# Antibody design against a GTP pyrophosphokinase: heavy-chain and light-chain mutations, round by round

The target is a GTP pyrophosphokinase, or possibly one domain of it. Enzymes of this family make the alarmone (p)ppGpp, which helps bacteria cope with starvation.

Target: MTQNKVELAEKLSKESHQGQKYGPHDYFDYHIKGVVNSLIEHQFSEIYIITALLHDSVEDTPLTLDKIESIFGKEVRDAVDALTKRETETREEYLIRCSLNPIARVVKLHDAAFNAHNSHKENNQSRVDYYLQTMLAVSTAQDRLG

The binder is an antibody Fv, one heavy-chain and one light-chain variable domain, numbered sequentially along each chain.

Starting design: VH: QVQLQQSRAELARPGASVKMSCKASGYTFTSYDIQWVKQRPGQALEWIGYIIPKNGRTKNNQKFKDKATLTADKSSSTAYMQLSSLTSDDSAVYYCARYSGYLDYWGQGTTLTVSS VL: DIVLTQSPAILSVTPGDSVSLSCRASQSIYKILHWYQQRSHESPRLLITYASRLQSGIPSRFSGNGSGTDFTLNINSVETEDFGMYFCQQHLFYPITFGGGTKLEIK

A model of the two together, with the target as the first chain:
Amino acid sequence: MTQNKVELAEKLSKESHQGQKYGPHDYFDYHIKGVVNSLIEHQFSEIYIITALLHDSVEDTPLTLDKIESIFGKEVRDAVDALTKRETETREEYLIRCSLNPIARVVKLHDAAFNAHNSHKENNQSRVDYYLQTMLAVSTAQDRLG
Amino acid sequence: QVQLQQSRAELARPGASVKMSCKASGYTFTSYDIQWVKQRPGQALEWIGYIIPKNGRTKNNQKFKDKATLTADKSSSTAYMQLSSLTSDDSAVYYCARYSGYLDYWGQGTTLTVSS
Amino acid sequence: DIVLTQSPAILSVTPGDSVSLSCRASQSIYKILHWYQQRSHESPRLLITYASRLQSGIPSRFSGNGSGTDFTLNINSVETEDFGMYFCQQHLFYPITFGGGTKLEIK
Repeated sequence: MTQNKVELAEKLSKESHQGQKYGPHDYFDYHIKGVVNSLIEHQFSEIYIITALLHDSVEDTPLTLDKIESIFGKEVRDAVDALTKRETETREEYLIRCSLNPIARVVKLHDAAFNAHNSHKENNQSRVDYYLQTMLAVSTAQDRLG
Repeated sequence: QVQLQQSRAELARPGASVKMSCKASGYTFTSYDIQWVKQRPGQALEWIGYIIPKNGRTKNNQKFKDKATLTADKSSSTAYMQLSSLTSDDSAVYYCARYSGYLDYWGQGTTLTVSS
Repeated sequence: DIVLTQSPAILSVTPGDSVSLSCRASQSIYKILHWYQQRSHESPRLLITYASRLQSGIPSRFSGNGSGTDFTLNINSVETEDFGMYFCQQHLFYPITFGGGTKLEIK
């Protein structure tokens, strides 16, 4: 992956999330970039950063998995797919499927950590506990499958 | 089978407004976006904008920002486009198309004629 | 906006000829280029996605290639039903843009 691919993913993600909010904050500038910055701080490579930039884009925007694959390749496409909850899945089924993709697992952990931290800042302990349980489920899912 | 049935031809005067419809059938309406395209006689296709029926979000080509308003009614599986402040430049065929990464199914088109 | 330039504007051929239609993008669009056919008084019909993926139900005499800025639609042994307009379309970023078209007409 080149630097041009990270910039391309940023532009696509920003275009996709235009007008979306995360509480009082812009969704892209606050949530997406917050997760990306966490991955950068932990020195994850570009494929993780690109995946995090795109991880919520397919669910609620015109951006498709086929377009992602055409630009970024199958490995990114499969990671974004693993991070996209399906309407027919329970939360447990989703978290197991997400954990089976090594890139998606890492991105989901950083996503949940961001949400837990934000919930802590809002003094919402119920949501803190929810996201900590998410991190535990993702971290242990493969151990439970054998 | 997927079908997009558009409303009939419109004749309008300059300054008026018209509202066209695009009724979808043969698929789950909320699972795909509807894109709108303009074609003047003998000219290229121009993208107007899209609507996401699931949540009502829209995006317009900047060129059509103050011209076209896109809406959808989930209960009738119908997308709408309203064109305002009509001029002769708005005379064209208008298509709706289903979006799945590309425009895979197109309506038959609605012809708008704006004449003084 | 990404400009798509199609050439030639008009291509006059005899049925049985093989032809190539060109589409050039003003910047790299990777493979995010789709081809449509529009017969007289009809709506467009999707032929090719992502530069080279042939759509279900489209005859195998149609093919596409290209990446980046230069793209080609090929028709091997033109049939009488192939006459009409052909448009390329990009969707790397909004706005979606179309080429000006190539008219394929009988000689």

The site combines two helical stretches of the target, Lys5 to Ser16 and Asp66 to Ile71, with the loop from Asp60 to Thr64 and nearby Glu87. It mixes greasy residues (Leu8, Leu12, Pro62, Ile71) with charged ones (Lys5, Lys11, Glu15, Asp66, Lys67). In the starting model, the heavy chain gathers around target Pro62, while the light chain covers the helices.

Every structure and every binding effect described here is a computational prediction, not a measurement. Each round is compared with the best design so far.

## Round 1: heavy-chain R57N and light-chain K31R

This pair is predicted to destabilize the complex, so the starting design stays in place. Heavy-chain Arg57, in CDR-H2, uses its side chain to hydrogen-bond the backbone of target Ser16, Gln18 and Asp60. Asn57 has no reliable modelled position, and neither does light-chain Arg31 in CDR-L1, where Lys31 only grazed target Ser70. A likely reason is that Asn lacks the length and charge of Arg.

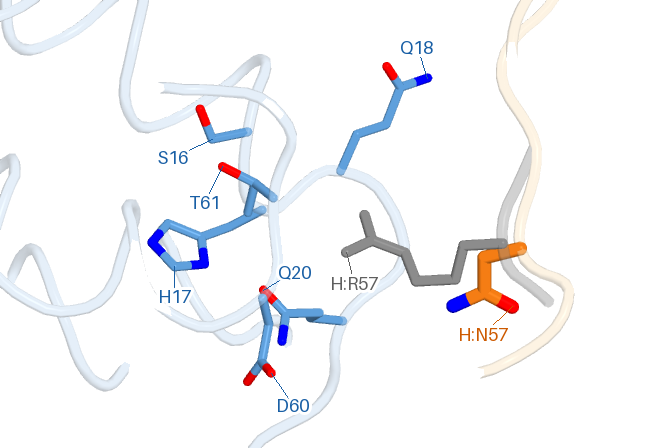
Heavy-chain R57N near target Ser16, Gln18 and Asp60, with the old side chain in gray, the new one in orange and target residues in blue. The close-ups each come from a single predicted structure, whose polar contacts are dashed; the text counts only contacts that most of the models share.

## Round 2: light-chain H91D and Y94L

The calculation favors this pair, and both mutations are carried forward. The two positions sit in CDR-L3. Residue 91 keeps its backbone hydrogen bond to target Lys67, and residue 94 keeps both its backbone hydrogen bond to target Glu15 and its packing there. The listed contacts therefore don't explain the gain, though an acid near a lysine is at least a sensible charge match.

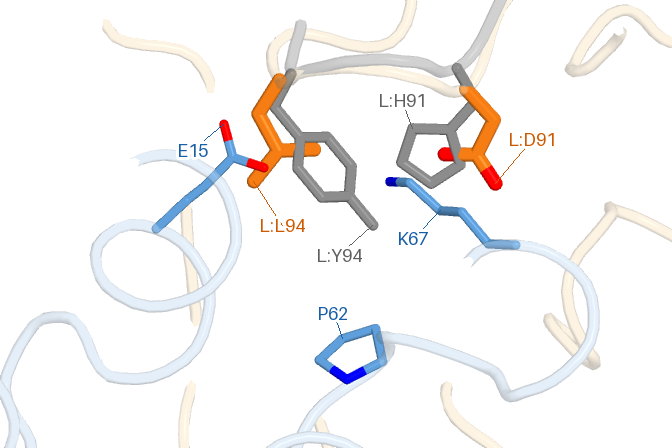
Light-chain H91D and Y94L beside target Glu15, Pro62 and Lys67.

## Round 3: light-chain R53K and P95T

The new version is predicted to bind better and becomes the best design so far. On paper it gives something up: Arg53, in CDR-L2, had a salt bridge with target Asp66, and Lys53 has no lasting contact. Residue 95, in CDR-L3, touches nothing steadily before or after. Elsewhere, light-chain Asp91 gains a salt bridge with target Lys67, which may help offset the loss.

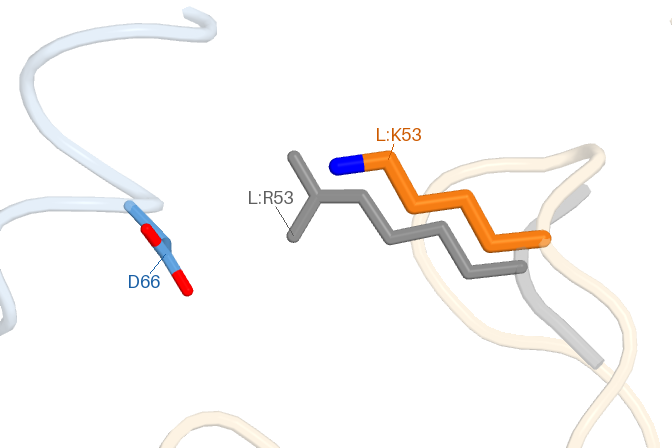
Light-chain R53K near target Asp66.

## Round 4: heavy-chain Y99R and light-chain I32V

Together these are predicted to bind worse, and neither is kept. Heavy-chain Tyr99, in CDR-H3, packs against target Pro62 and hydrogen-bonds target Lys67; Arg99 only grazes the proline. Light-chain Val32, in CDR-L1, keeps the contacts of Ile32 with target Lys67 and Ile71. Losing the aromatic ring against the proline is a plausible cause, but the pair was not separated here.

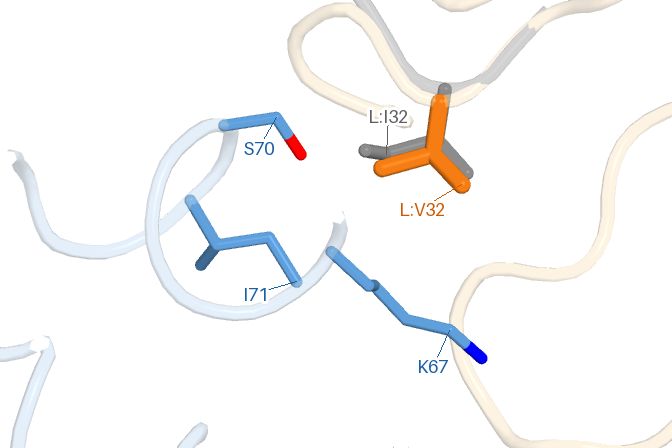
Light-chain I32V against target Lys67, Ser70 and Ile71.

## Round 5: light-chain Y30E and I32V

Here I32V returns with a different partner, and the pair is predicted to stabilize the complex. Both mutations enter the best design so far. Tyr30, in CDR-L1, packed against target Lys5 and Leu8. Glu30 forms a salt bridge with Lys5 while still packing on Leu8, and it reaches Ile71 as well. Val32 again preserves the contacts of Ile32. The new charge pairing probably contributes to the gain.

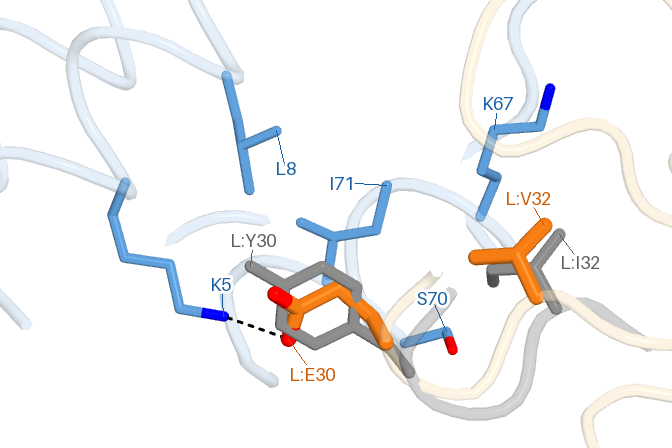
Light-chain Y30E and I32V near target Lys5, Leu8, Lys67 and Ile71.

## Round 6: heavy-chain D33V and K59Q

The calculation favors this combination too, and it is carried forward. Val33, in CDR-H1, packs on target Pro62 just as Asp33 did, and a greasy side chain plausibly suits that proline better than an acid. In CDR-H2, Lys59 loses its hydrogen bond to target Gln18 when it becomes Gln. Heavy-chain Arg57 shifts its hydrogen bonding toward the backbone of target Glu15, so the gain comes despite several lost polar contacts.

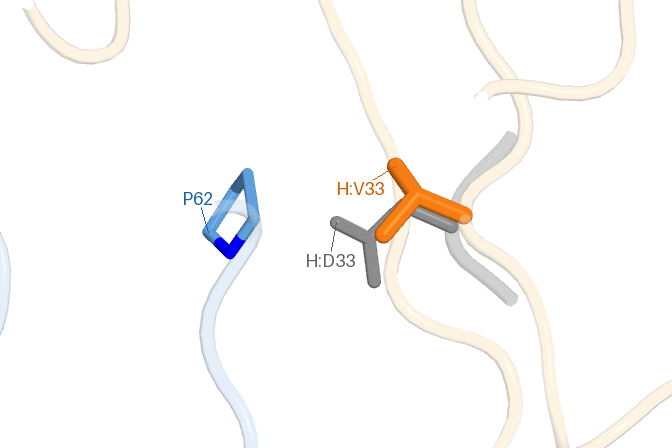
Heavy-chain D33V against target Pro62.

## Round 7: heavy-chain R57H and light-chain L94G

This pair is strongly disfavored by the calculation, and the best design so far is unchanged. Arg57 was hydrogen-bonding the backbone of target Glu15 and Ser16, while His57 makes no steady contact. Leu94 was packing on target Glu15, Ser16, Pro62 and Leu63 and hydrogen-bonding Glu15 through its backbone; Gly94 merely brushes Lys67. Glycine has no side chain to fill that space, but both losses may matter.

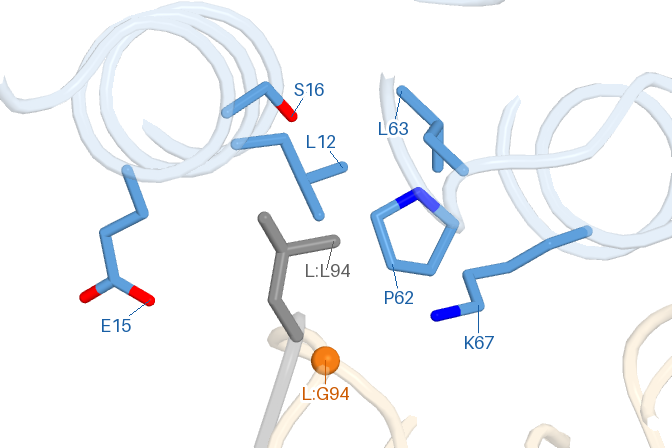
Light-chain L94G near target Glu15, Ser16, Pro62 and Leu63.

## Round 8: heavy-chain S100P and light-chain F93Y

The prediction is essentially flat, so neither mutation is adopted. In CDR-H3, residue 100 has only a faint contact with target Thr64 either way. In CDR-L3, Tyr93 keeps the packing of Phe93 on target Leu8, Lys11 and Leu12 and its backbone hydrogen bond to Lys67, but loses the packing on Glu15. Keeping an aromatic ring probably preserves most of what this position offers.

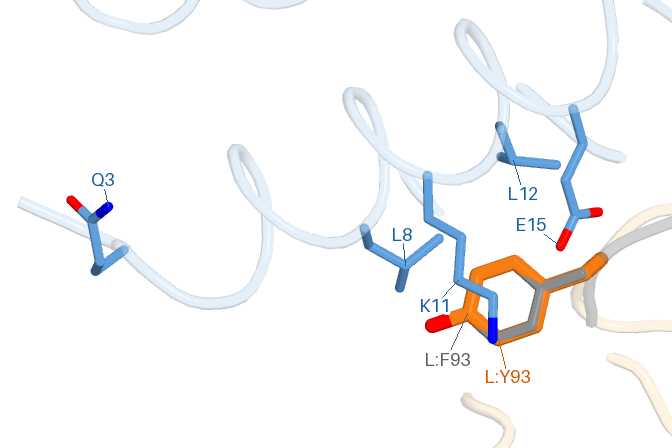
Light-chain F93Y among target Leu8, Lys11, Leu12 and Glu15.

## Round 9: heavy-chain Y99N and light-chain F93N

Much weaker binding is predicted, and the pair is dropped. Asn99 hardly meets target Pro62, where Tyr99 packed. Asn93 retains the backbone hydrogen bond to target Lys67 but none of the packing of Phe93 on Leu8, Lys11, Leu12 and Glu15. Two aromatic rings give way to small polar groups, a likely cause, though the shares can't be divided.

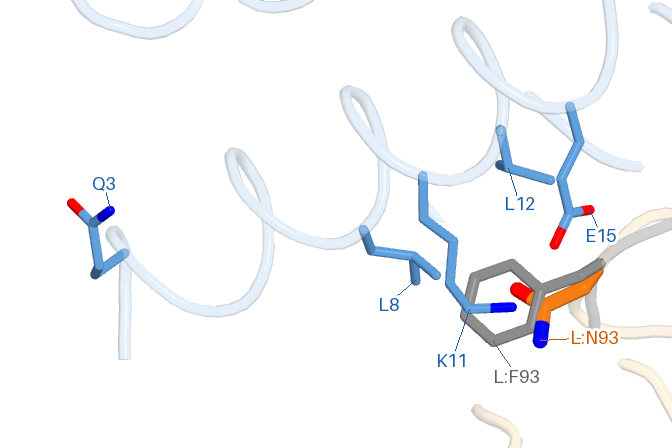
Light-chain F93N among target Leu8, Lys11, Leu12 and Glu15.

## Round 10: heavy-chain Y99P and light-chain Y50W

This version is predicted to bind worse, and the best design so far stands. Pro99 has no steady contact, so the packing of Tyr99 on target Pro62 disappears. In CDR-L2, Trp50 still packs on target Asp66, Lys67 and Ser70 but gives up the side-chain hydrogen bond that Tyr50 made to the backbone of Lys67. Either loss could account for the result.

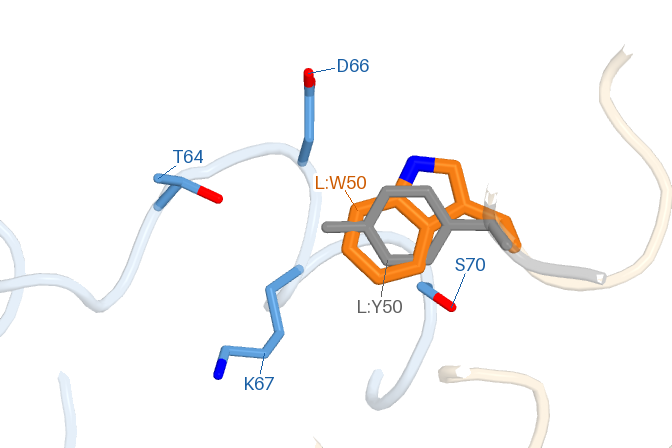
Light-chain Y50W beside target Asp66, Lys67 and Ser70.

## Round 11: heavy-chain S100T and light-chain L94R

Disfavored by the calculation, this pair is not kept. Thr100 grazes target Thr64 as Ser100 did. Arg94 holds on to target Glu15 and adds a hydrogen bond to Gln18, but the packing of Leu94 on Ser16, Pro62 and Leu63 is gone. Trading a greasy side chain for a charged one probably costs more there than the new polar contact returns.

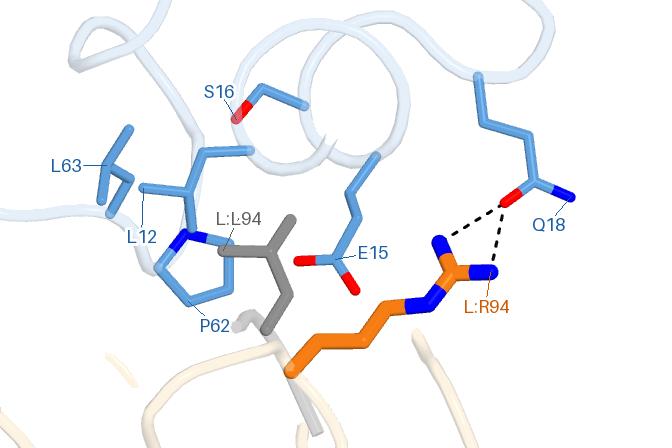
Light-chain L94R near target Glu15, Gln18, Pro62 and Leu63.

## Round 12: light-chain L92V and F93Y

No real change is predicted, and the best design so far is retained. Val92, in CDR-L3, packs on target Ile71 just as Leu92 does. Tyr93 again keeps its place over target Leu8, Lys11 and Leu12 without the packing on Glu15. Both replacements stay close in character to the originals, which fits the flat result.

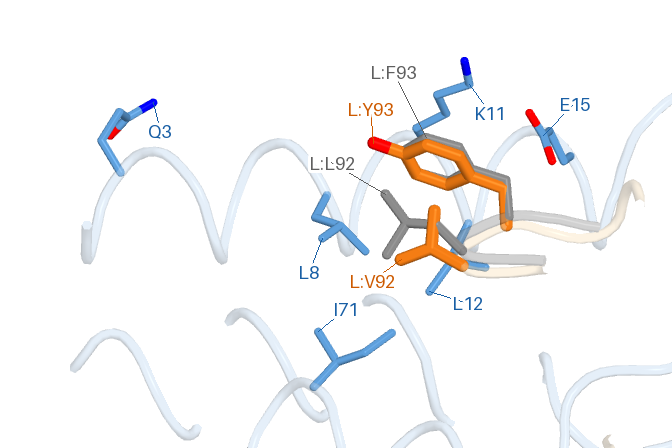
Light-chain L92V and F93Y near target Leu8, Leu12, Glu15 and Ile71.

## Round 13: heavy-chain Y99W and light-chain F93Y

The calculation sees little difference, so nothing is carried forward. Trp99 packs on target Pro62 like Tyr99 and adds a hydrogen bond to the proline's backbone. Around it, however, heavy-chain Val33 and Ile52 and light-chain Leu94 all lose their packing on Pro62. The bulkier ring may simply be replacing its neighbors' contacts.

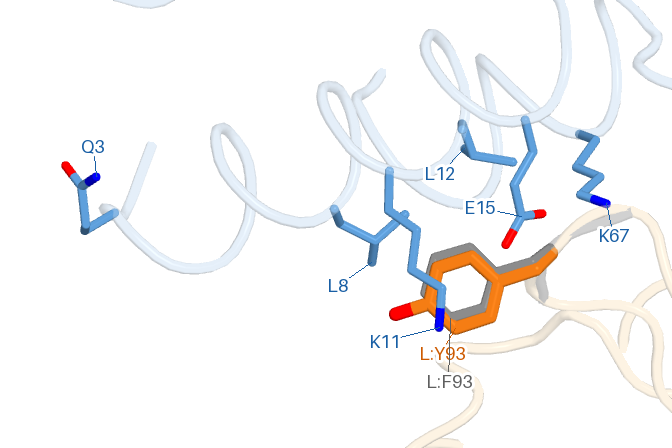
Light-chain F93Y among target Leu8, Lys11, Leu12, Glu15 and Lys67.

## Round 14: heavy-chain S100T and light-chain F93E

This combination is predicted to destabilize the complex severely, and it is rejected. Residue 100 keeps its faint contact with target Thr64. Glu93 only skims target Leu12, Glu15 and Lys67, whereas Phe93 packed firmly across the helix and hydrogen-bonded Lys67 through its backbone. A charged side chain is probably a poor substitute for a greasy ring over these leucines.

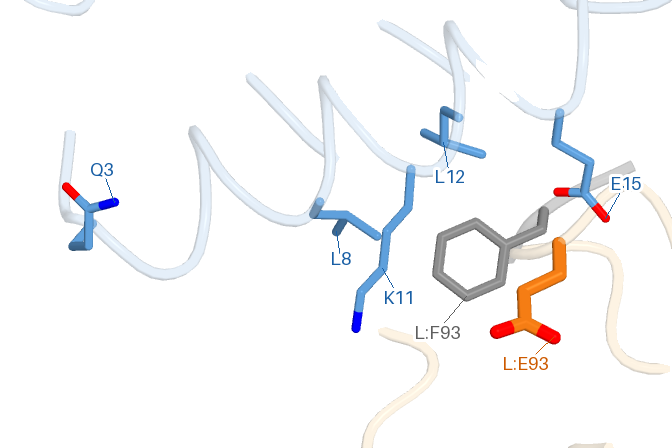
Light-chain F93E among target Leu8, Lys11, Leu12 and Glu15.

## Round 15: heavy-chain R57Y and light-chain D91E

Worse binding is predicted, and the best design so far is left as it was. Tyr57 has no steady contact in place of the hydrogen bonds from Arg57 to the backbone of target Glu15 and Ser16. Glu91 keeps both the backbone hydrogen bond and the salt bridge to target Lys67. The contacts thus point toward position 57, without proving it.

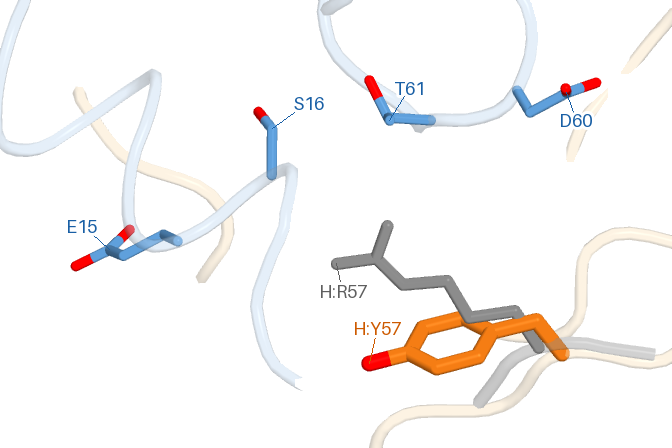
Heavy-chain R57Y near target Glu15, Ser16 and Asp60.

## Round 16: heavy-chain R57G and light-chain F93K

The pair is predicted to bind far worse and is not adopted. Gly57 makes no steady contact, so the hydrogen bonds to target Glu15 and Ser16 vanish. Lys93 barely meets target Glu15 and Lys67, and the packing on Leu8, Lys11 and Leu12 is lost. Even with an acid nearby, a lysine does not appear to replace the aromatic ring.

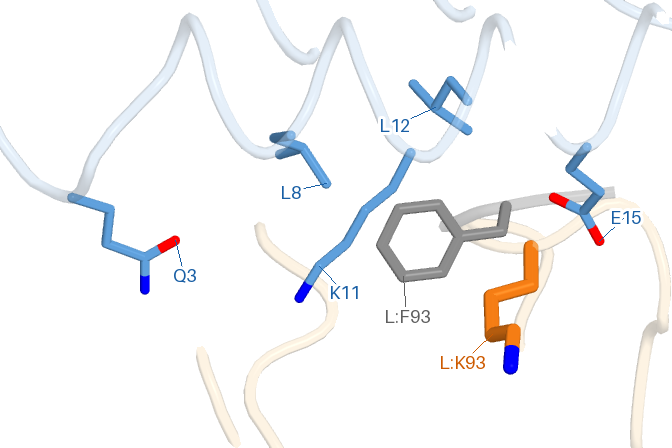
Light-chain F93K among target Leu8, Lys11, Leu12 and Glu15.

## The overall best design

The best design overall is the one reached in round 6. It carries heavy-chain D33V and K59Q with light-chain Y30E, I32V, R53K, H91D, Y94L and P95T, and it is predicted to bind far better than the starting design.

Final design: VH: QVQLQQSRAELARPGASVKMSCKASGYTFTSYVIQWVKQRPGQALEWIGYIIPKNGRTQNNQKFKDKATLTADKSSSTAYMQLSSLTSDDSAVYYCARYSGYLDYWGQGTTLTVSS VL: DIVLTQSPAILSVTPGDSVSLSCRASQSIEKVLHWYQQRSHESPRLLITYASKLQSGIPSRFSGNGSGTDFTLNINSVETEDFGMYFCQQDLFLTITFGGGTKLEIK

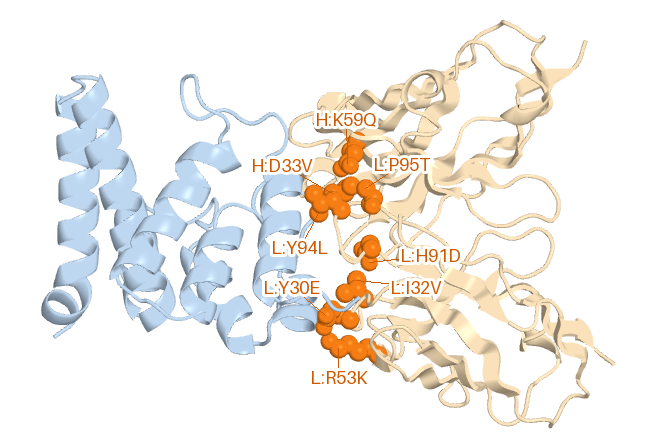
The whole final complex, with the target in pale blue, the binder in pale orange and the side chains that differ from the start as orange spheres.

## What this target wants from a binder

The predictions favor an aromatic residue at light-chain 93, lying over target Leu8, Lys11 and Leu12. Tyr is tolerated in three pairings, while Asn, Glu and Lys each appear in a strongly disfavored pair. Heavy-chain 99 also seems to want an aromatic ring against target Pro62: Trp holds level, but Arg, Asn and Pro all come with losses.

Heavy-chain 57 is best left as Arg, whose side chain reaches the target's backbone around Glu15 and Ser16. Asn, His, Tyr and Gly all accompany worse predictions, although always alongside a second mutation. Light-chain 94 suits a mid-sized greasy residue such as Leu; Gly and Arg look unfavorable there, with the same caveat.

Charge matters at the light-chain edge, where Glu30 can pair with target Lys5 and Asp91 with target Lys67. Val is well accepted at heavy-chain 33 beside Pro62 and at light-chain 32 beside Ile71. The main things to avoid are polar or charged replacements at the aromatic positions and the loss of Arg57. Since every round changed two residues, these remain predicted tendencies, and single mutations would be the way to separate them.